Swapping residues in a minibinder against ribose-5-phosphate isomerase A

The target is ribose-5-phosphate isomerase A from Sphingomonadaceae.

Target sequence: MVECLHDPGTIAALKRAAADAAIARVEDGMLVGLGTGTTVSFLIAGLGRRVTAGLRIEIVATSHATVRQAAAAGLPIRPFNSLASVDLAIDGADELDVQLRAIKGHGGAMLREKIVAAAAAHMVAIIDASKEVVTLGRGVLPVETLPFAATFVAHRVEALGASVSMRMAGNVPYRTDQNNIVLDCGFGALADPEGLASALSAIPGVLGHGLFLDEIDAAFVGRRDGVAHLIRAAQGVIL

Starting binder sequence: RRRRRRRRLLDLLIRALSGLPLDPAQVARIVREVAARVGDDDDRRELELDVDGHRVTVTAERIEVR

Modelled complex:
């Protein structure tokens, strides 16, 4: 199922189911990185209940929005700036393919999300089934850029074959928590995500992009017939 | 080579199953079924099992447990 035609209530139930599966994997003493977005909101609420029931954890947030939600749920928050790693990161995705490569960034927090994911001993995606794709690129690929470089980066990304739109908040450019610009880049189906990620990273002024090609180790996928647990196979696994 | 790949697959499978509400007999059955089918066929193919209502799919890219 590549596209979701379901009503919002059904999608919300699938998101909650994926989050619940991930909540069960959180153990006492963990330092847990929490993503940003609607699926993560279910995770935060559930972890709040577990902490009230005696679970002892600390969390690292990927956005100001996640800080506010985690604080409201009673989760102890540690600033990431003095940390080199976390035990487990749990986050949503906008697209996830069969290799557990992902596109993220529609929520505007991809830079901190990638940093926390890269710092995690284990990175787990939580998604509903509408996010599963055969090929990455169904939607736009977000690119975060310094405001100084925004037009320059847009032209360089267009030369790579994308239609590029600056993300807006009403009549003004959207600004990330780091006060940067987001370019929403339409490449269509990505034949070579690894090559594209390298090319984007080489453009001066690009601070990050939405391709999460190596960070995700596992996923919980909320499907109509139940939650699926996906584990990335290392290169060389043979049937 | 074949033994090393089989050991890696079985290790990954045990990891994938460890967090699910499965009893030891279910886990052992799934592991045995996967191990047996990997031993019979060296081709890269999708392997699918349905044990006690849990579906296990193994491909070159991932292990899926439902």
């Amino acid at each position: 199922m590549v596209e979701c035609l379901h009503d919002p209530g059904t999608i919300a139930a699938l998101k909650r189911a994926a989050a619940d599966a991930a909540i069960a994997r959180v153990e006492d003493g963990m330092l847990v990185g929490l993503g940003t977005g609607t699926t993560v909101s279910f995770l935060i609420a559930g972890l709040g209940r577990r902490v009230t029931a005696g679970l002892r954890i600390e969390i690292v947030a990927t956005s100001h929005a996640t800080v506010r939600q985690a604080a409201a749920a009673g989760l102890p928050i540690r600033p990431f700036n003095s940390l080199a790693s976390v035990d487990l990161a749990i986050d949503g995705a906008d697209e996830l393919d069969v290799q557990l490569r992902a596109i993220k960034g529609h929520g505007g927090a991809m830079l901190r999300e990638k940093i926390v994911a890269a710092a995690a001993a284990h990175m787990v995606a939580i998604i509903d089934a509408s996010k599963e794709v055969v090929t990455l690129g169904r939607g736009v690929l977000p690119v975060e850029t310094l405001p100084f470089a925004a037009t320059f980066v847009a032209h360089r990304v267009e030369a790579l074959g994308a239609s590029v739109s600056m993300r807006m908040a009403g009549n003004v450019p959207y600004r990330t928590d780091q006060n940067n610009i987001v370019l929403d880049c339409g490449f269509g189906a990505l034949a070579d995500p690894e090559g594209l990620a390298s090319a984007l990273s080489a453009i001066p002024g690009v601070l990050g992009h939405g391709l999460f090609l190596d960070e995700i180790d596992a996923a919980f996928v909320g499907r109509r017939d139940g939650v699926a647990h996906l584990i990335r196979a290392a290169q060389g696994v043979i049937l | 080579r074949r033994r090393r790949r089989r050991r890696r697959l079985l290790d990954l499978l045990i990891r994938a199953l460890s967090g699910l509400p499965l009893d030891p007999a279910q886990v052992a059955r799934i592991v045995r079924e996967v191990a047996a089918r990997v031993g019979d066929d060296d081709d890269r193919r999708e392997l699918e099992l349905d044990v006690d209502g849990h579906r296990v799919t193994v491909t070159a890219e991932r292990i899926e447990v439902r």

All structures and effects on binding described here are computer predictions, not measurements.

Round 1 makes two swaps in the binder, V58I and A60P. V58, on the second strand, rests against target L239, while loop residue A60 grazes target A233. Predicted binding is stronger, and this variant becomes the current lead. Both contacts persist, P60 also brushes target I238, and binder S18 gains a backbone hydrogen bond to target R25. A fuller side chain or a stiffer loop could be responsible.

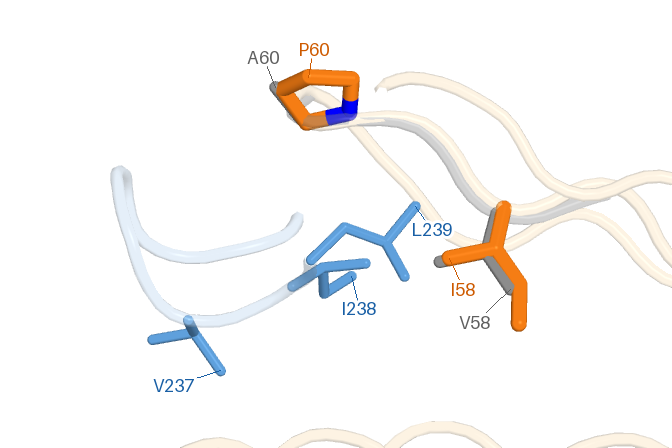
V58I and A60P near target V237, I238 and L239, with old side chains gray, new ones orange and target residues blue. In every panel, a dashed line is a polar contact in that particular model; the text counts only contacts that most of the models share.

Round 2 combines D42Y, I58S and T59E. I58 lies against target L239, D42 just reaches it, and T59 has no lasting contact. The set is expected to reduce affinity sharply and is dropped. The binder can no longer be placed reliably, possibly because serine removes a hydrophobic contact.

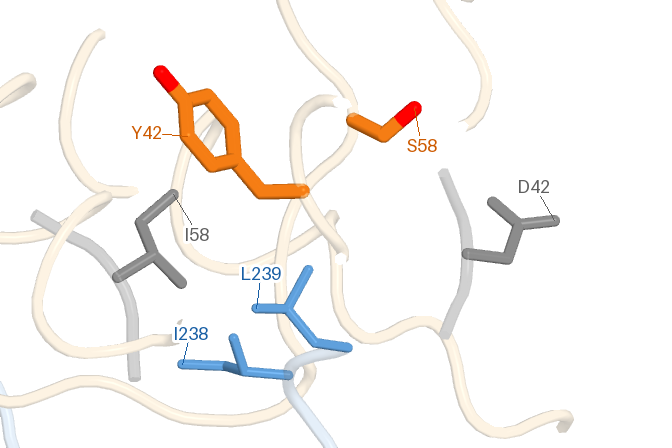
I58S and D42Y with target I238 and L239.

Round 3 pairs L9I with I63H. L9, in the first helix, skims target V237 and L239; I63, on the third strand, shares a backbone hydrogen bond with target I231. The predicted effect is strongly negative, so the current lead stands. No dependable pose emerges. Polar histidine may suit this hydrophobic spot poorly, or branched isoleucine may disturb the helix.

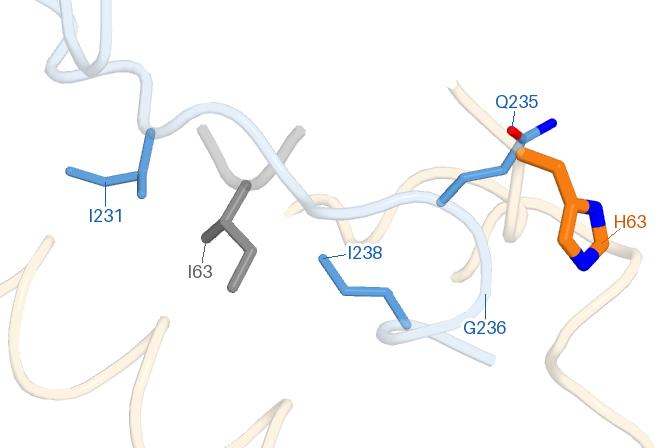
I63H with target I231, Q235, G236 and I238.

Round 4 tries A16Q and E64F. The backbone of helical A16 bonds to target H229, while third-strand E64 forms a salt bridge with target R223 and touches L230. Predicted binding is far weaker, and neither swap is kept. The pose is uncertain, but losing the salt bridge is a plausible cost.

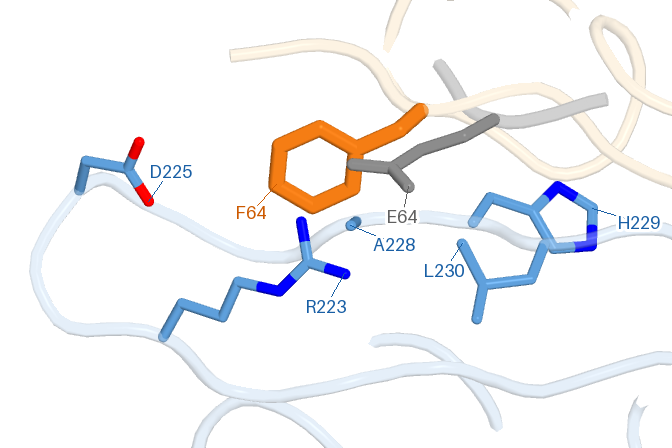
E64F with target R223, A228 and L230.

Round 5 changes the third strand with R62F and E64D. R62 contacts target V98, L100 and L230, close to the like-charged R223 that binder E64 pairs with. These swaps are predicted to impair binding severely and are discarded. With no trustworthy pose, one can only suspect that the long, flexible originals reach their partners better.

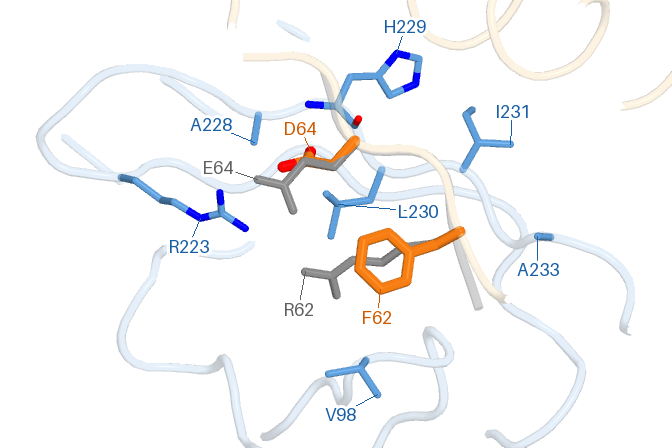
R62F and E64D with target V98, R223 and L230.

Round 6 tests E61H alone. Loop residue E61 leans on target V98 and Q99 and pairs its backbone with A233. The swap is expected to enhance affinity and joins the current lead. H61 keeps the Q99 contact and the backbone bond but adds nothing, so the benefit may come from removing a negative charge.

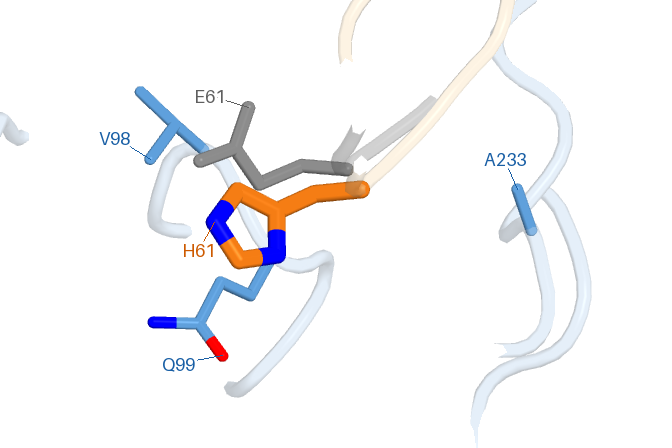
E61H with target V98, Q99 and A233.

Round 7 introduces G39D, R62L and V65A. Loop residue G39 has no steady partner, R62 lies across target V98, L100 and L230, and V65 pairs its backbone with target H229. The predicted effect is negative, leaving the current lead unchanged. A65 retains the backbone bond, but L62 loses V98, suggesting that leucine is too short.

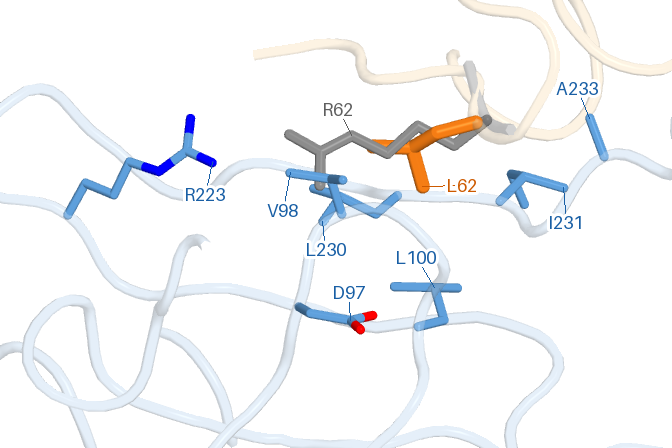
R62L with target V98, L100, R223 and L230.

Round 8 brings G19Q and H61F. G19, in the first helix, lightly meets target R25, F220 and H229, and H61 touches target Q99. Predicted binding is weaker, and the pair is set aside. F61 keeps histidine's contacts, but binder A16 and S18 lose their hydrogen bonds to the target. Glutamine's bulk may nudge the helix away.

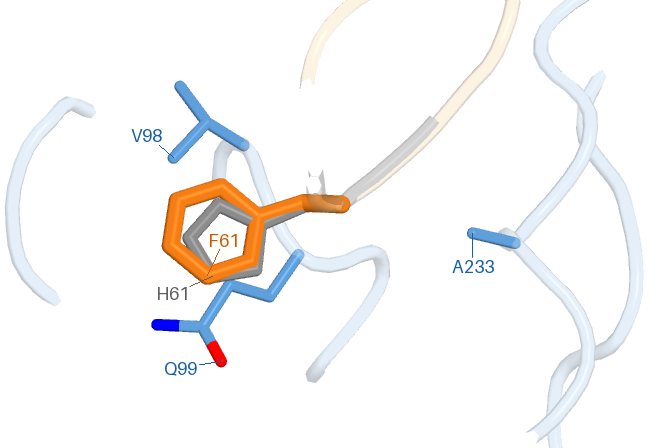
H61F with target V98, Q99 and A233.

Round 9 makes R15E and I63V. Helical R15 grazes target H122, H229 and I231; I63 bonds to the target I231 backbone and touches I238. Together they are predicted to improve binding, and both carry forward. The binder shifts, with E15 settling against I231 and V63 keeping the backbone bond. Binder R2 and R4 gain hydrogen bonds to the backbones of target A120 and D214, respectively, and R4 forms a salt bridge with target D217. Engaging this arginine tail may explain the gain.

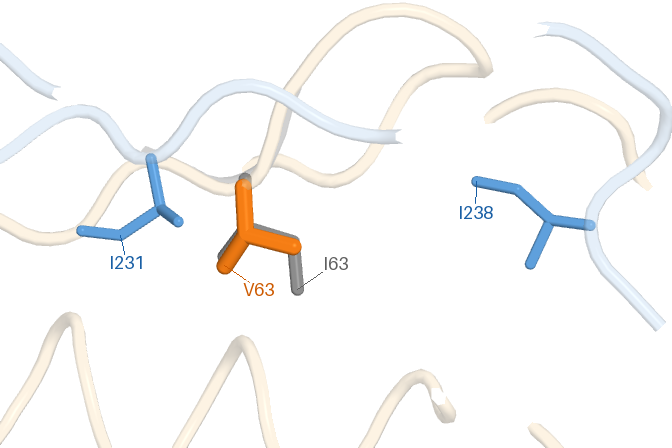
I63V with target I231 and I238.

Round 10 tries R2V and V63T. Besides bonding to target A120, R2 touches A121 and forms a salt bridge with D217, while V63 pairs with target I231. Predicted binding is much weaker, so both are rejected. T63 holds the backbone bond, but the pose moves, V2 has no stable contact, and binder R4 loses its bonds. Tail release, a more polar strand, or both could contribute.

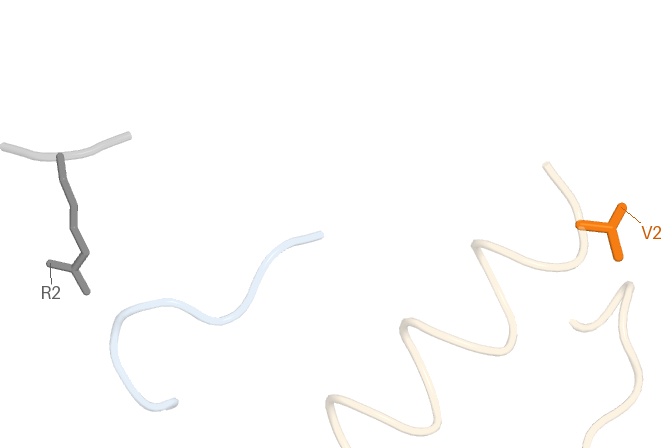
R2V, with no target residue near enough to show.

Round 11 combines E15R, D42E and R62E. E15 rests on target I231, D42 skims L239, and R62 now adds a bond to the target V98 backbone to its packing. The predicted effect is heavily negative, and the current lead remains. No reliable complex forms in the model; perhaps glutamate cannot replace arginine's reach and hydrogen-bond donation.

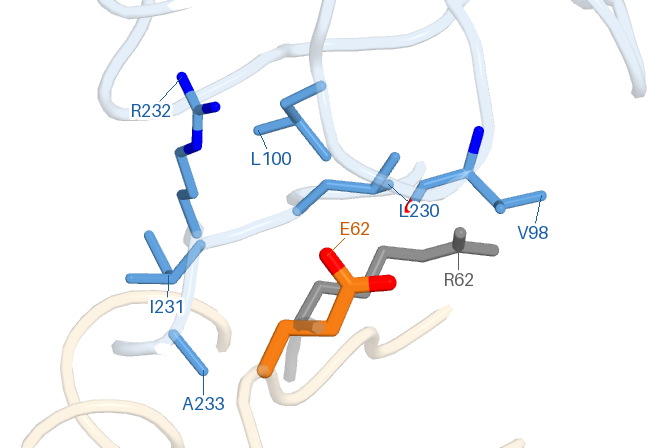
R62E with target V98, L100 and L230.

Round 12 pairs R4E with H61T. R4 bonds to target D214 and D217 near the like-charged R232, and H61 meets target Q99 and A233. The pair is expected to reduce affinity and is not retained. Although T61 adds a bond to the target V98 backbone, E4 disengages, plausibly repelled by D217.

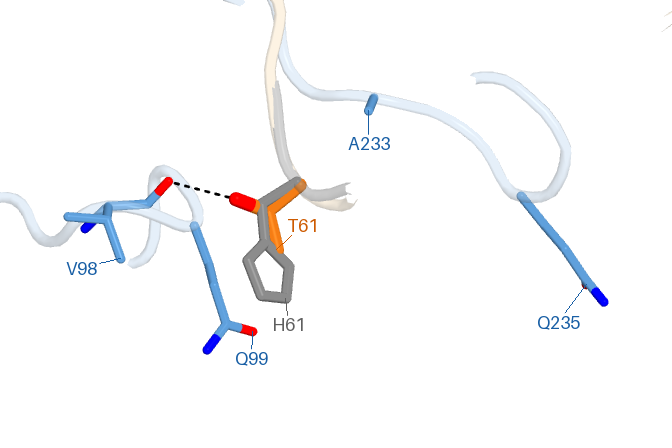
H61T with target V98, Q99 and A233.

Round 13 tests L20R and R62F. Helical L20 sits against target H229, and R62 against target V98, L100 and L230. These swaps are predicted to impair binding greatly and are abandoned. The binder's placement is unclear. Both variants containing R62F fare badly, which casts suspicion on it without isolating it.

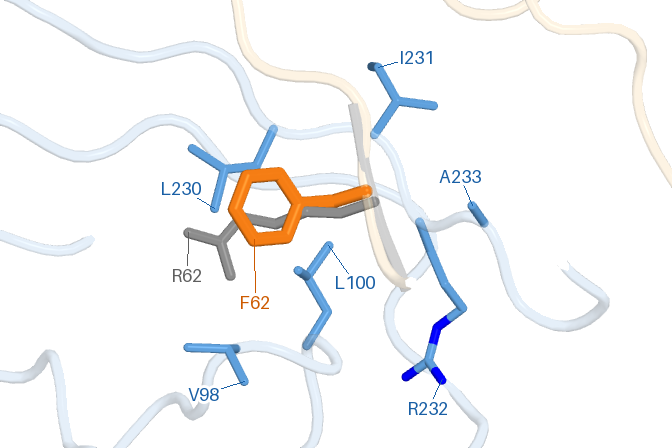
R62F with target V98, L100 and L230.

Round 14 introduces R2F and V63F. R2 engages target A120, A121 and D217, while V63 pairs with target I231. Predicted binding is far weaker, and the current lead stays. F63 adds packing against I231, but F2 finds no partner, and binder R4, S18 and L20 each lose a contact. The missing charge or the added bulk may unsettle both tail and helix.

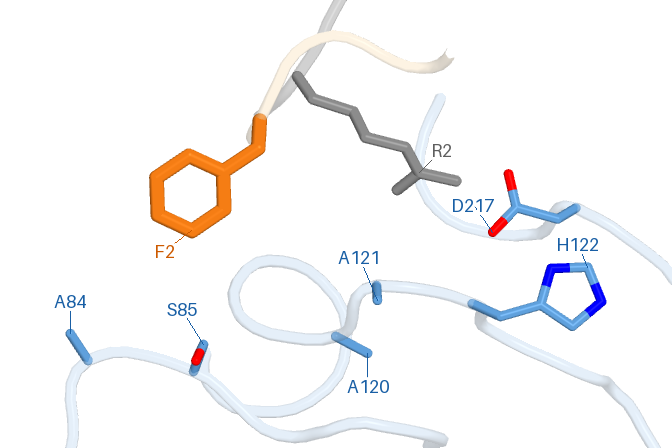
R2F with target A120, A121 and D217.

Round 15 makes G19Q and P60M. G19 brushes target R25, F220 and H229, and P60 brushes target A233 and G236. The predicted effect is markedly negative, so neither survives. There is no dependable pose to inspect, though crowding at position 19 would agree with round 8.

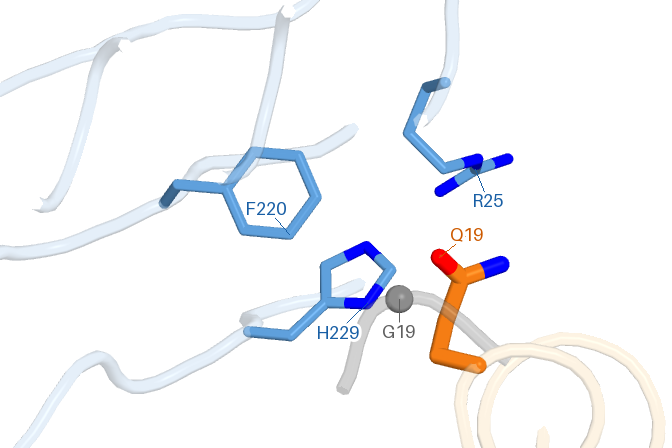
G19Q with target R25, F220 and H229.

Round 16 applies P21G, D23P and D43A to loop residues with no stable target contact. The trio is expected to enhance affinity and enters the current lead. The new residues also stay clear of the target, and binder R2 loses its bond to target A120, so the contacts do not explain the gain.

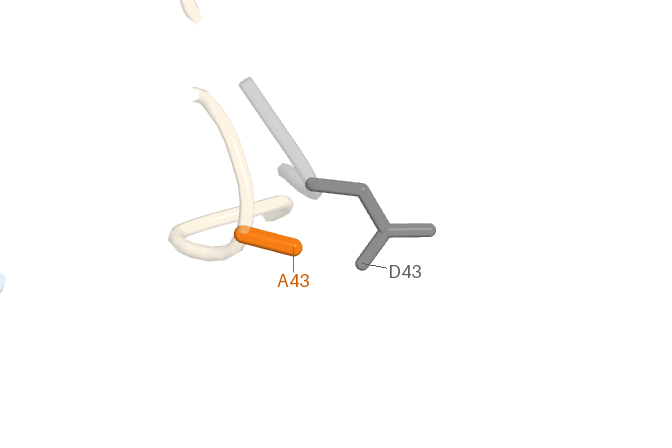
D43A, with no target residue near enough to show.

Round 17 tries R1E and L9M. R1 bonds to the backbones of target A121 and E215 and forms a salt bridge with D217. L9 touches target V237 and L239 and pairs with the I238 backbone. Predicted binding is about the same, and the current lead is kept. M9 rests on I238, E1 disengages, and binder R4 loses its bonds but also its proximity to target R232. Relief of that repulsion might offset the losses.

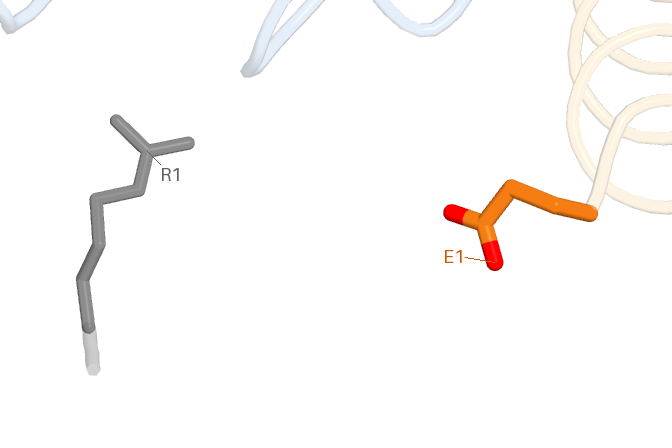
R1E, with no target residue near enough to show.

Round 18 tests S18E, at a helix position whose backbone bonds to target R25. The predicted effect is roughly neutral, so serine stays. E18 only grazes R25, while binder R6 and L12 gain contacts with target G236 and I231, respectively, perhaps an even trade.

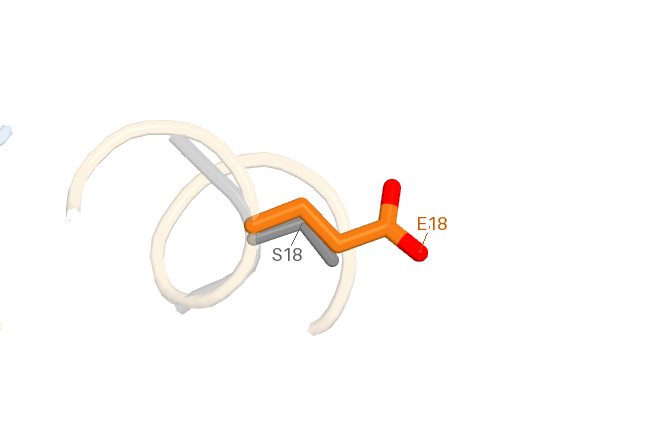
S18E, with no target residue near enough to show.

The best design comes from round 16 and carries R15E, P21G, D23P, D43A, V58I, A60P, E61H and I63V. Its predicted binding is far stronger than the starting binder's, and its interface is modelled with confidence.

Final binder sequence: RRRRRRRRLLDLLIEALSGLGLPPAQVARIVREVAARVGDDDARRELELDVDGHRVTITPHRVEVR

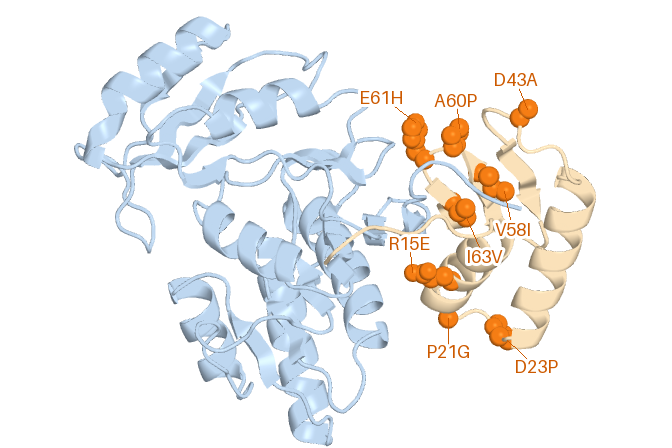
The whole final complex, with the target pale blue, the binder pale orange and side chains that differ from the start as orange spheres.

The predictions favor a binder whose positions 61, 63 and 65 pair their backbones with target A233, I231 and H229. Along this stretch they prefer histidine to glutamate at 61, a long arginine at 62 over target L100 and L230, a compact valine at 63, and glutamate at 64 facing target R223. Binder R66 adds a salt bridge to target D225, though it is never varied.

Elsewhere, the favored design keeps glycine at 19, leucines at 9 and 12 against the target's hydrophobic C-terminal end, and leucine at 20 against target F220, V227 and H229. Its N-terminal arginines reach toward target D217, although R1 appears replaceable. The predictions argue against aromatic or polar residues at 63, replacing R62 or E64, adding bulk at 19, serine at 58, and removing the positive charge at 2 or 4. Most of these preferences are inferred from combined swaps, and only E61H shows a predicted gain on its own.